# Tuning a minibinder against the Fe-S protein assembly chaperone HscA

The target, from alphaproteobacterial HscA: MLAVSAEERTTGVAQRIEVKPSYGLSHDDMADMLYDSLEYAEADVTQRLLVEARVEARRNLLALEAALANDGSLLAAAERATLDAARSHLEAAVSGEDRDAINAAAEALEGLSKPFAERRMDRGIREALAGLSVGELESRVGE

The starting binder, 63 residues long: SSSFFEELERFMAELDNLTSRLKAAARRAKGGDEESEDEILEILREIKELAEQFRAFLRRRSQ

In silico complex, binder last:
């Protein structure tokens, strides 16, 4: 025990603050403190990444739900069932602790939704062009 | 980074905006406003560009 009595740190916390150069703390003790700090940092980063993946997945699910409410008629029943199954798979992954599973389920849902996205764009363009034709017809009638 | 569905929503919102502008320009053109025909052409070009960007966006997410 060094003169400071490192054992007065029987709670363990105070000894980890000790200055290494002058005494007492072995290289192993300092390595232990650094390892604990690395474990905390790893756990913290891991948890933050998981939370971020959950948040993003939930935003994606909300956006797709709104799209289906607005434009679901563009899908055949089988296509809708396929998307609903992929949505449920992502929801299940979000409830878990596996970030890679969340990301994989999200990517699968993205891939399955591309034909839906294309039809939405095509429908929107057709509606824009139809609006132009109506405006031109009304002008001719007013002559 | 933006999610796939967030970017999709941006494309759809921009198309809605262009559609609204196109309809307004069409109404002004039927009322005899000559400058509205140039605006209609510009908006149609913007919709074409949006559609091209949309196709590229979907292709990037495929890889």
């Amino acid at each position: 025990m060094l003169a400071v009595s490192a054992e007065e740190r029987t709670t363990g916390v105070a000894q980890r603050i000790e200055v290494k150069p002058s005494y007492g703390l072995s290289h192993d003790d300092m390595a232990d403190m650094l390892y604990d700090s690395l474990e905390y940092a790893e756990a913290d980063v891991t948890q933050r990444l998981l939370v971020e993946a959950r948040v993003e997945a939930r935003r994606n699910l909300l956006a797709l739900e709104a799209a289906l409410a607005n434009d679901g008629s563009l899908l055949a029943a089988a296509e809708r069932a396929t998307l609903d199954a992929a949505r449920s798979h992502l929801e299940a992954a979000v409830s878990g602790e596996d970030r890679d599973a969340i990301n994989a389920a999200a990517e699968a849902l993205e891939g399955l939704s591309k034909p839906f996205a294309e039809r939405r764009m095509d429908r929107g363009i057709r509606e824009a062009l139809a609006g132009l034709s109506v405006g031109e017809l009304e002008s001719r009638v007013g002559e | 980074s933006s999610s796939f569905f967030e970017e999709l929503e941006r494309f759809m919102a921009e198309l809605d905006n262009l559609t609204s502008r196109l309809k307004a320009a069409a109404r002004r053109a039927k009322g005899g406003d000559e400058e509205s025909e140039d605006e209609i052409l510009e908006i149609l070009r913007e919709i074409k560009e949006l559609a091209e960007q949309f196709r590229a966006f979907l292709r990037r997410r495929s890889q």

The binder lays two helices across a mostly helical site. Its N-terminal end sits by the target's Arg59 and Asn60, while its helices follow the target from Glu110 to Leu132 and beyond. All structures and binding outcomes here are computed predictions, untested by experiment.

## Helix 1 and the chain ends

The first mutant has isoleucine in place of Leu8, a helix 1 residue resting on the target's Ala117. Once it is introduced, the design is predicted to bind more tightly and becomes the running best. Ile8 only grazes target Ala117 and Arg120, but binder Leu58 now reaches Ala117, and binder Phe4 and Phe5 gain backbone hydrogen bonds to target Asn60. The new shape may let its neighbors settle closer.

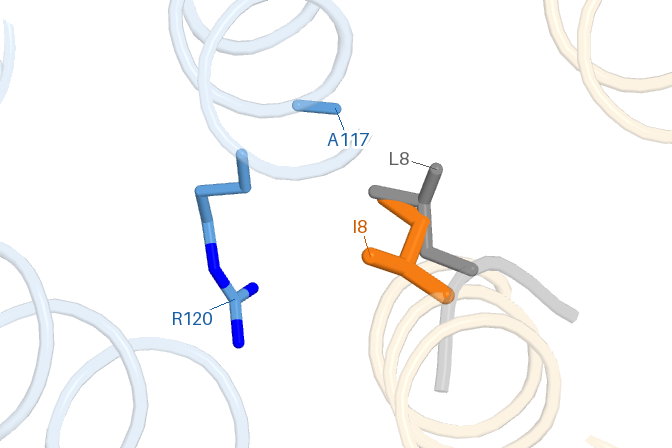
Isoleucine in place of Leu8 near target Ala117 and Arg120, with the old side chain gray, the new one orange and target residues blue. In every panel, a dashed line is a polar contact in that particular model; the text follows the consensus of the predictions, so the two can differ.

Next come glutamate in place of Ser1, which brushes target Arg59, and phenylalanine in place of Leu15, which lies against target Gly124 and Ile125. Predicted binding is severely impaired, and both are dropped. Glu1 still brushes Arg59, Phe15 meets target Met121 and Ile125, and binder Phe4 loses its backbone hydrogen bond. The ring may be too bulky, though neither mutation is tested alone.

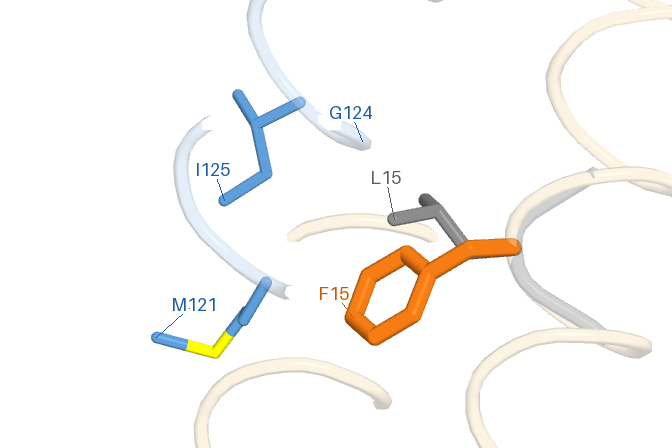
Phenylalanine in place of Leu15, with target Met121, Gly124 and Ile125.

Asparagine in place of Ser62 alters a tail residue with no stable target contact in the running best. Introducing it is expected to leave binding intact, and serine stays. Asn62 finds no partner either.

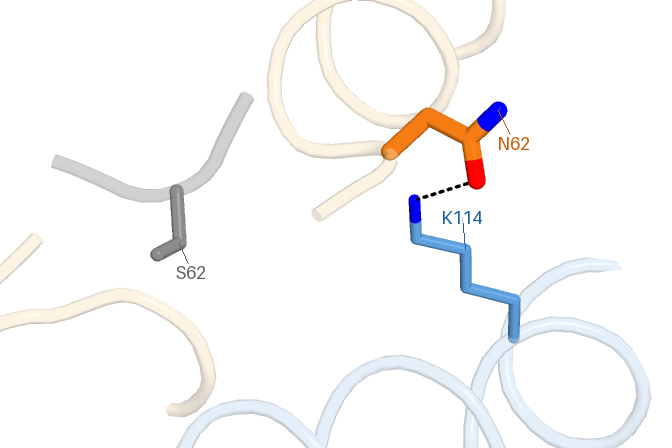
Asparagine in place of Ser62 near target Lys114, with the old binder overlaid on the new pose.

Isoleucine in place of Met12 changes a helix 1 side chain lying across target Arg120 and Met121. The computed effect is unfavorable, so methionine remains. Ile12 keeps both partners, but binder Leu58 slips off target Ala117. Branching close to the backbone may fit poorly here.

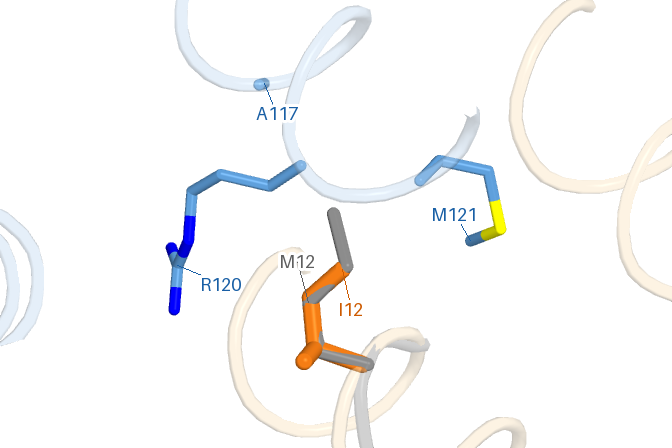
Isoleucine in place of Met12, with target Ala117, Arg120 and Met121.

Another mutant puts leucine in place of that same Met12, plus serine in place of Ala24, which has no lasting target contact. The binder is modelled as neither tighter nor weaker, and neither mutation is kept. Leu12 holds methionine's partners and Ser24 stays free. Leucine branches farther out than isoleucine, which may explain why it is tolerated.

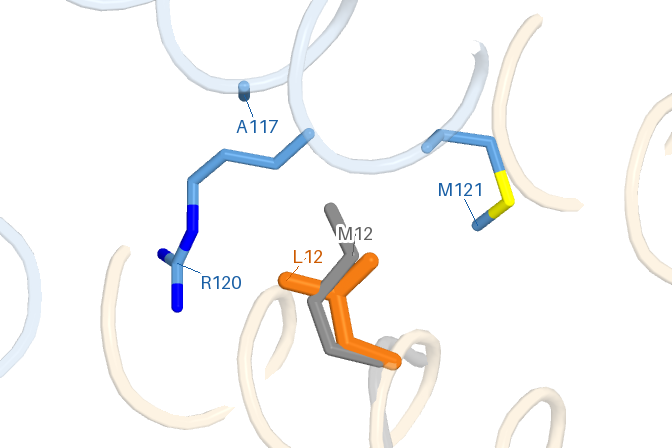
Leucine in place of Met12, with target Ala117, Arg120 and Met121.

Now take leucine in place of Phe4, whose ring leans on target Glu110 and Lys114, with histidine in place of the unengaged Ser62. Predicted binding is impaired, and the pair is discarded. Leu4 keeps only Glu110, His62 skims Lys114, and both backbone hydrogen bonds to target Asn60 disappear. Losing the ring is a plausible cause, but histidine could contribute.

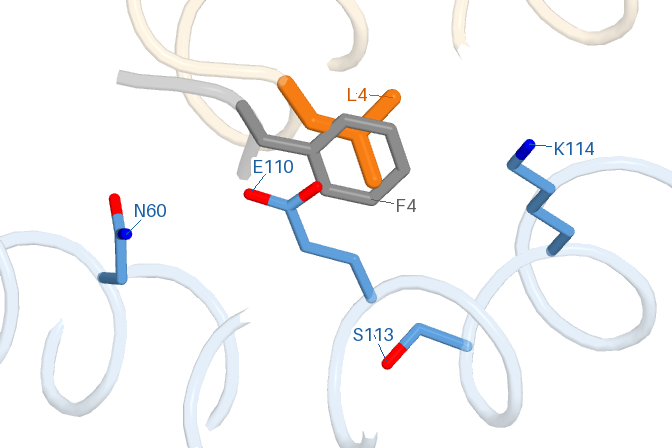
Leucine in place of Phe4, with target Asn60, Glu110, Ser113 and Lys114.

Alanine in place of Ser3 changes a loop residue that hydrogen-bonds to target Asn60. Introducing it should leave modelled binding about level, so serine is retained. Ala3 only grazes target Glu56 and Asn60, and binder Phe4 loses its backbone bond, suggesting that these two hydrogen bonds are dispensable.

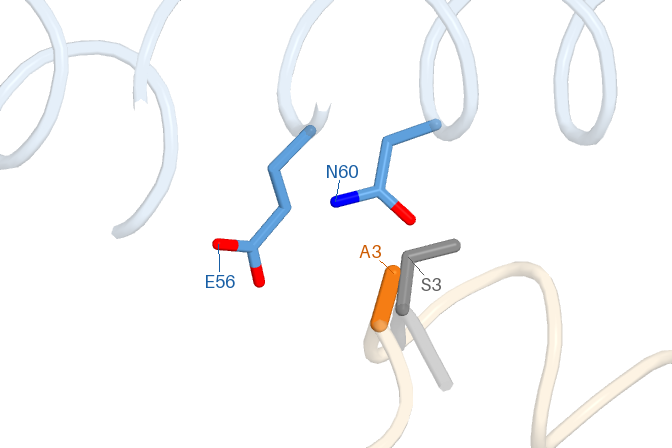
Alanine in place of Ser3, with target Glu56 and Asn60.

Lysine in place of Glu9 reverses a helix 1 charge that pairs with target Arg120. The predicted effect is unfavorable, and glutamate stays. Lys9 has no steady partner, and although binder Arg61 gains a backbone hydrogen bond to target Lys114, both backbone bonds to target Asn60 go. Trading a salt bridge for like charges probably unsettles the helix.

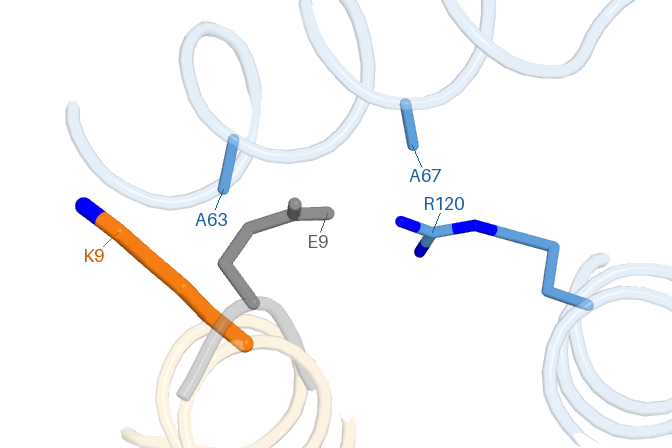
Lysine in place of Glu9, with target Ala63, Ala67 and Arg120.

Histidine in place of Gln63 changes the binder's last residue, which has no regular partner. Computed binding becomes neither tighter nor weaker, and the running best stands. His63 merely brushes target Glu107, apparently too lightly to matter.

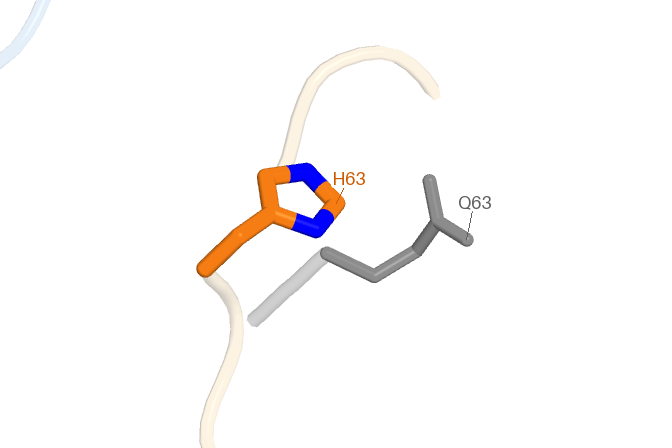
Histidine in place of Gln63, with the old binder overlaid on the new pose and no target residue near enough to draw.

## Helix 2 and the N-terminal loop

Arginine in place of Ala51 lengthens a helix 2 side chain that scarcely reaches target Ile125. Predicted binding is improved, and Arg51 joins Ile8 in the running best. It forms a salt bridge with target Asp122 and packs against Ile125. Arginine likely suits this spot because its hydrocarbon stem covers a nonpolar neighbor while its tip reaches the acid.

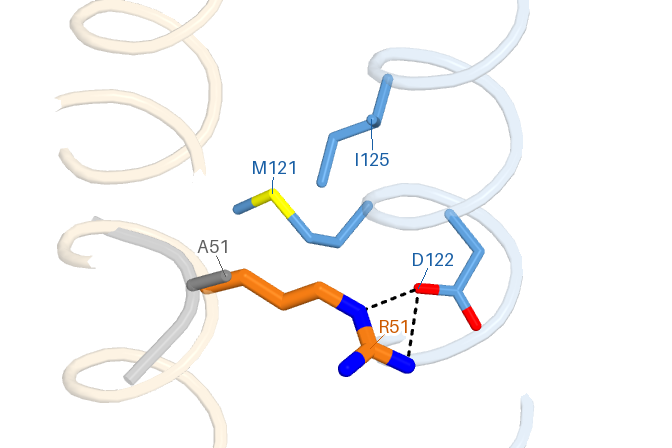
Arginine in place of Ala51, with target Met121, Asp122 and Ile125.

Threonine in place of Ser1 revisits the light contact with target Arg59. Introducing it is predicted to leave binding intact, and it is not adopted. Thr1 makes a backbone hydrogen bond to Arg59, which may be worth little at a flexible chain end.

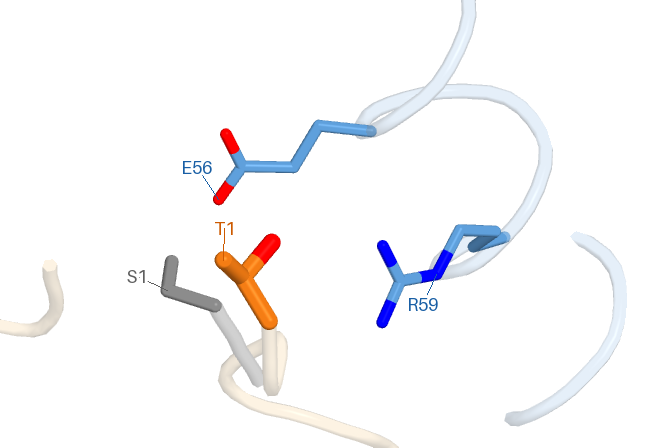
Threonine in place of Ser1, with target Glu56 and Arg59.

The next mutant combines threonine in place of Ser3, the partner of target Asn60, with asparagine in place of Leu41, which rests on target Arg140 from helix 2. The computed effect is favorable, and both are carried forward. Thr3 keeps the hydrogen bond and adds packing against target Glu56, Arg59 and Asn60. Asn41 hydrogen-bonds to Arg140, and binder Phe5 gains target Ala63. Either mutation, or both, could be responsible.

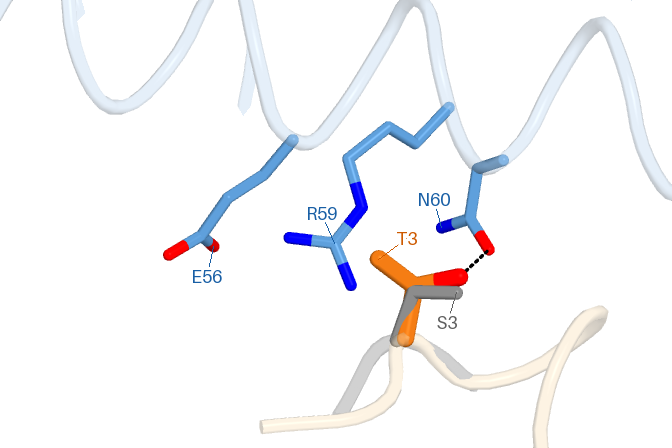
Threonine in place of Ser3, with target Glu56, Arg59 and Asn60.

Valine in place of Phe11 comes with methionine in place of Leu44. Phe11 grazes target Met121, while Leu44 skims target Leu129, Leu132 and Arg140. The binder is predicted to become neither tighter nor weaker, so both are left behind. Val11 remains marginal, Met44 settles on Leu129, and binder Leu15 and Arg51 reach Met121, but Phe5 loses target Ala63. These shifts may cancel out.

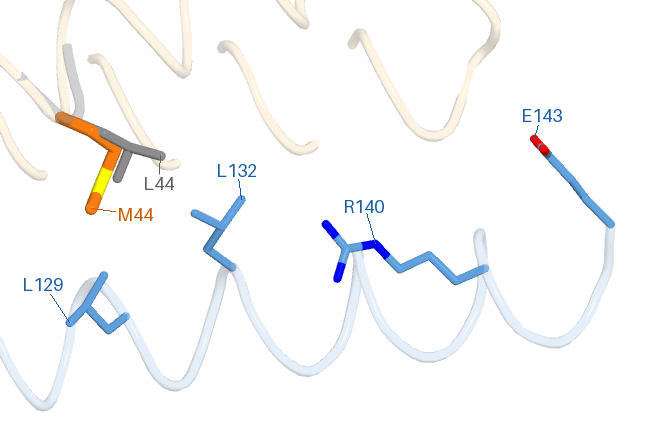
Methionine in place of Leu44, with target Leu129, Leu132, Arg140 and Glu143.

Arginine in place of Thr3 and tryptophan in place of Glu9 alter the partners of target Asn60 and Arg120, respectively. Modelled binding is impaired, and neither is kept. Neither new side chain holds a stable contact, and the backbone hydrogen bonds to target Arg59 and Asn60 vanish. Giving up two polar anchors probably explains this, though their shares cannot be separated.

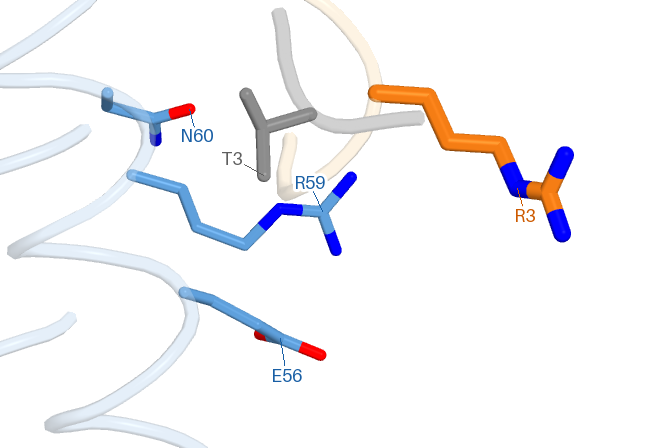
Arginine in place of Thr3, with target Glu56, Arg59 and Asn60.

Phenylalanine in place of Asn41 swaps the residue hydrogen-bonded to target Arg140. Introducing it is expected to leave binding much the same, and asparagine stays. Phe41 makes no lasting contact, so that bond seems to contribute little. This hints, without proving it, that Thr3 mattered more when it arrived with Asn41.

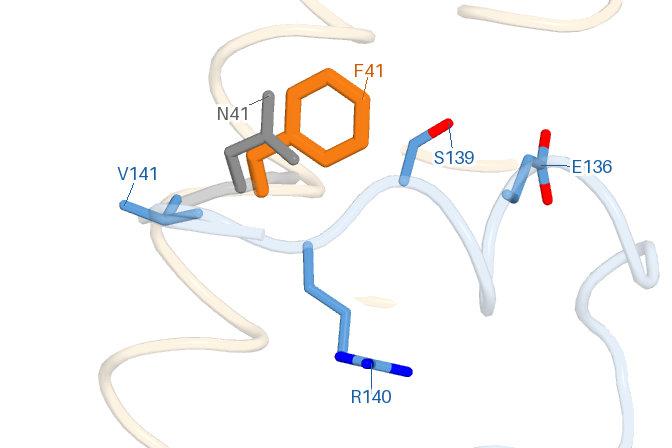
Phenylalanine in place of Asn41, with target Glu136, Ser139, Arg140 and Val141.

## The hydrophobic face

Glutamate in place of Leu15 changes the residue covering target Gly124 and Ile125. The predicted effect is unfavorable, so leucine remains. Glu15 keeps both contacts, adds target Met121 and hydrogen-bonds to the Ile125 backbone. The likely problem is that stripping water from a carboxylate in this nonpolar patch costs more than the extra contacts repay.

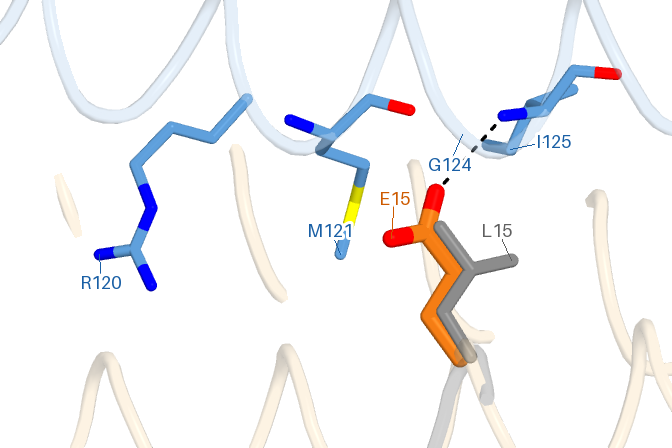
Glutamate in place of Leu15, with target Arg120, Met121, Gly124 and Ile125.

Tyrosine goes in place of both Phe4, which lies on target Glu110 and Lys114, and Phe54, which covers target Ala117 and Met121. The binder is computed to be neither tighter nor weaker, and the phenylalanines stay. Tyr54 adds a hydrogen bond to the Ala117 backbone, while Tyr4 loses Lys114 and binder Ile8 and Leu58 shed contacts, perhaps an even trade.

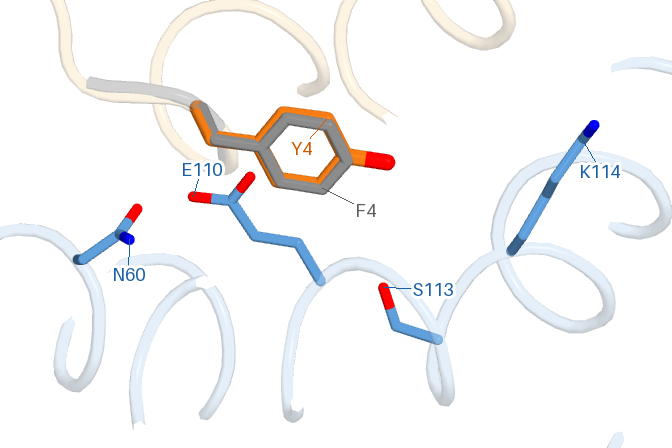
Tyrosine in place of Phe4, with target Asn60, Glu110, Ser113 and Lys114.

Tyrosine in place of Ile47 enlarges a helix 2 residue that touches target Ile125. Predicted binding is preserved, and the running best is unchanged. Tyr47 also reaches target Ala128, and binder Leu15 and Leu50 meet target Met121, while Phe5 loses target Ala63. The added packing brings no evident benefit.

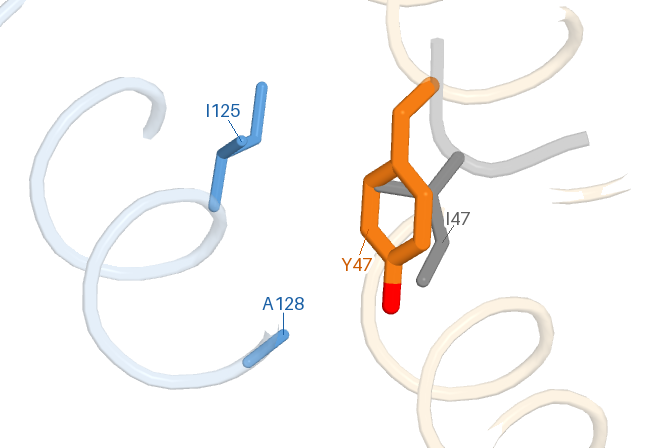
Tyrosine in place of Ile47, with target Ile125 and Ala128.

Leucine in place of Ile47 reshapes that same contact with target Ile125. Introducing it leaves computed binding intact, and isoleucine is retained. Leu47 hardly reaches Ile125, while binder Leu15 and Leu50 again meet target Met121. The position appears to accept several large, mostly nonpolar shapes.

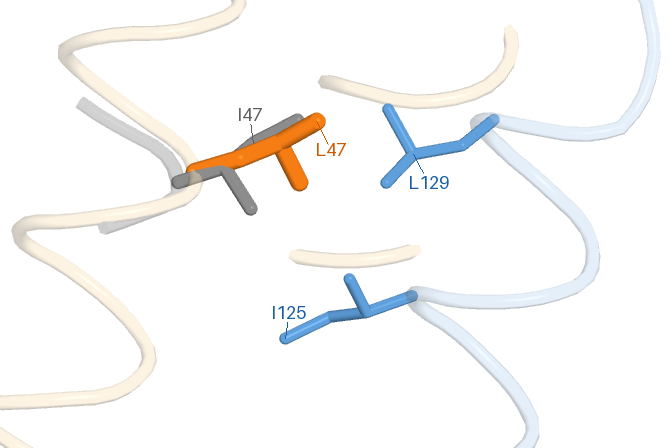
Leucine in place of Ile47, with target Ile125 and Leu129.

## The whole interface

The best design overall carries Thr3, Ile8, Asn41 and Arg51: SSTFFEEIERFMAELDNLTSRLKAAARRAKGGDEESEDEINEILREIKELREQFRAFLRRRSQ

It is predicted to bind far better than the starting design, and its interface is modelled with confidence.

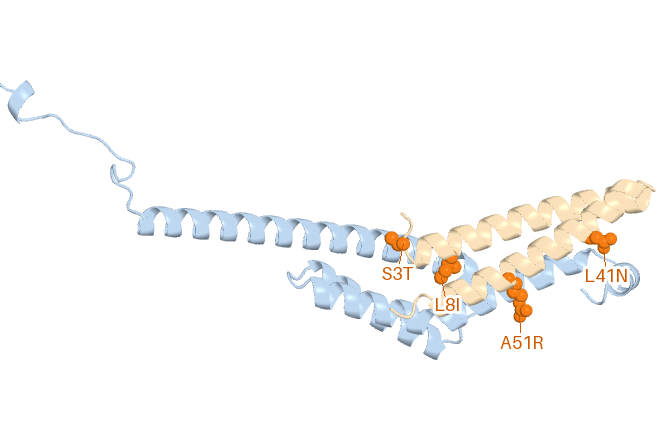
The final complex, with the target pale blue, the binder pale orange and the side chains that differ from the start as orange spheres.

The predictions favor a continuous hydrophobic face. Binder Phe5 sits among the target's Ala63, Leu64 and Leu109, though it is never varied, and an aromatic residue looks safest at position 4. Binder Ile8, Met12, Leu15, Ile47, Phe54 and Leu58 cover the target's stripe of Ala117, Met121 and Ile125. Isoleucine is preferred to leucine at 8, methionine or leucine suits 12, and leucine suits 15, while 47 is more forgiving.

Around that face, the models favor complementary charges, notably binder Glu9 against target Arg120 and binder Arg51 against target Asp122. A small residue such as threonine fits position 3 beside target Asn60. Position 41 and the last two residues appear tolerant.

The predictions argue against isoleucine at 12, a positive charge at 9 and a negative charge at 15. Less certainly, since the evidence comes from paired mutations, they also disfavor bulky replacements at 3, 9 and 15, and loss of the ring at 4.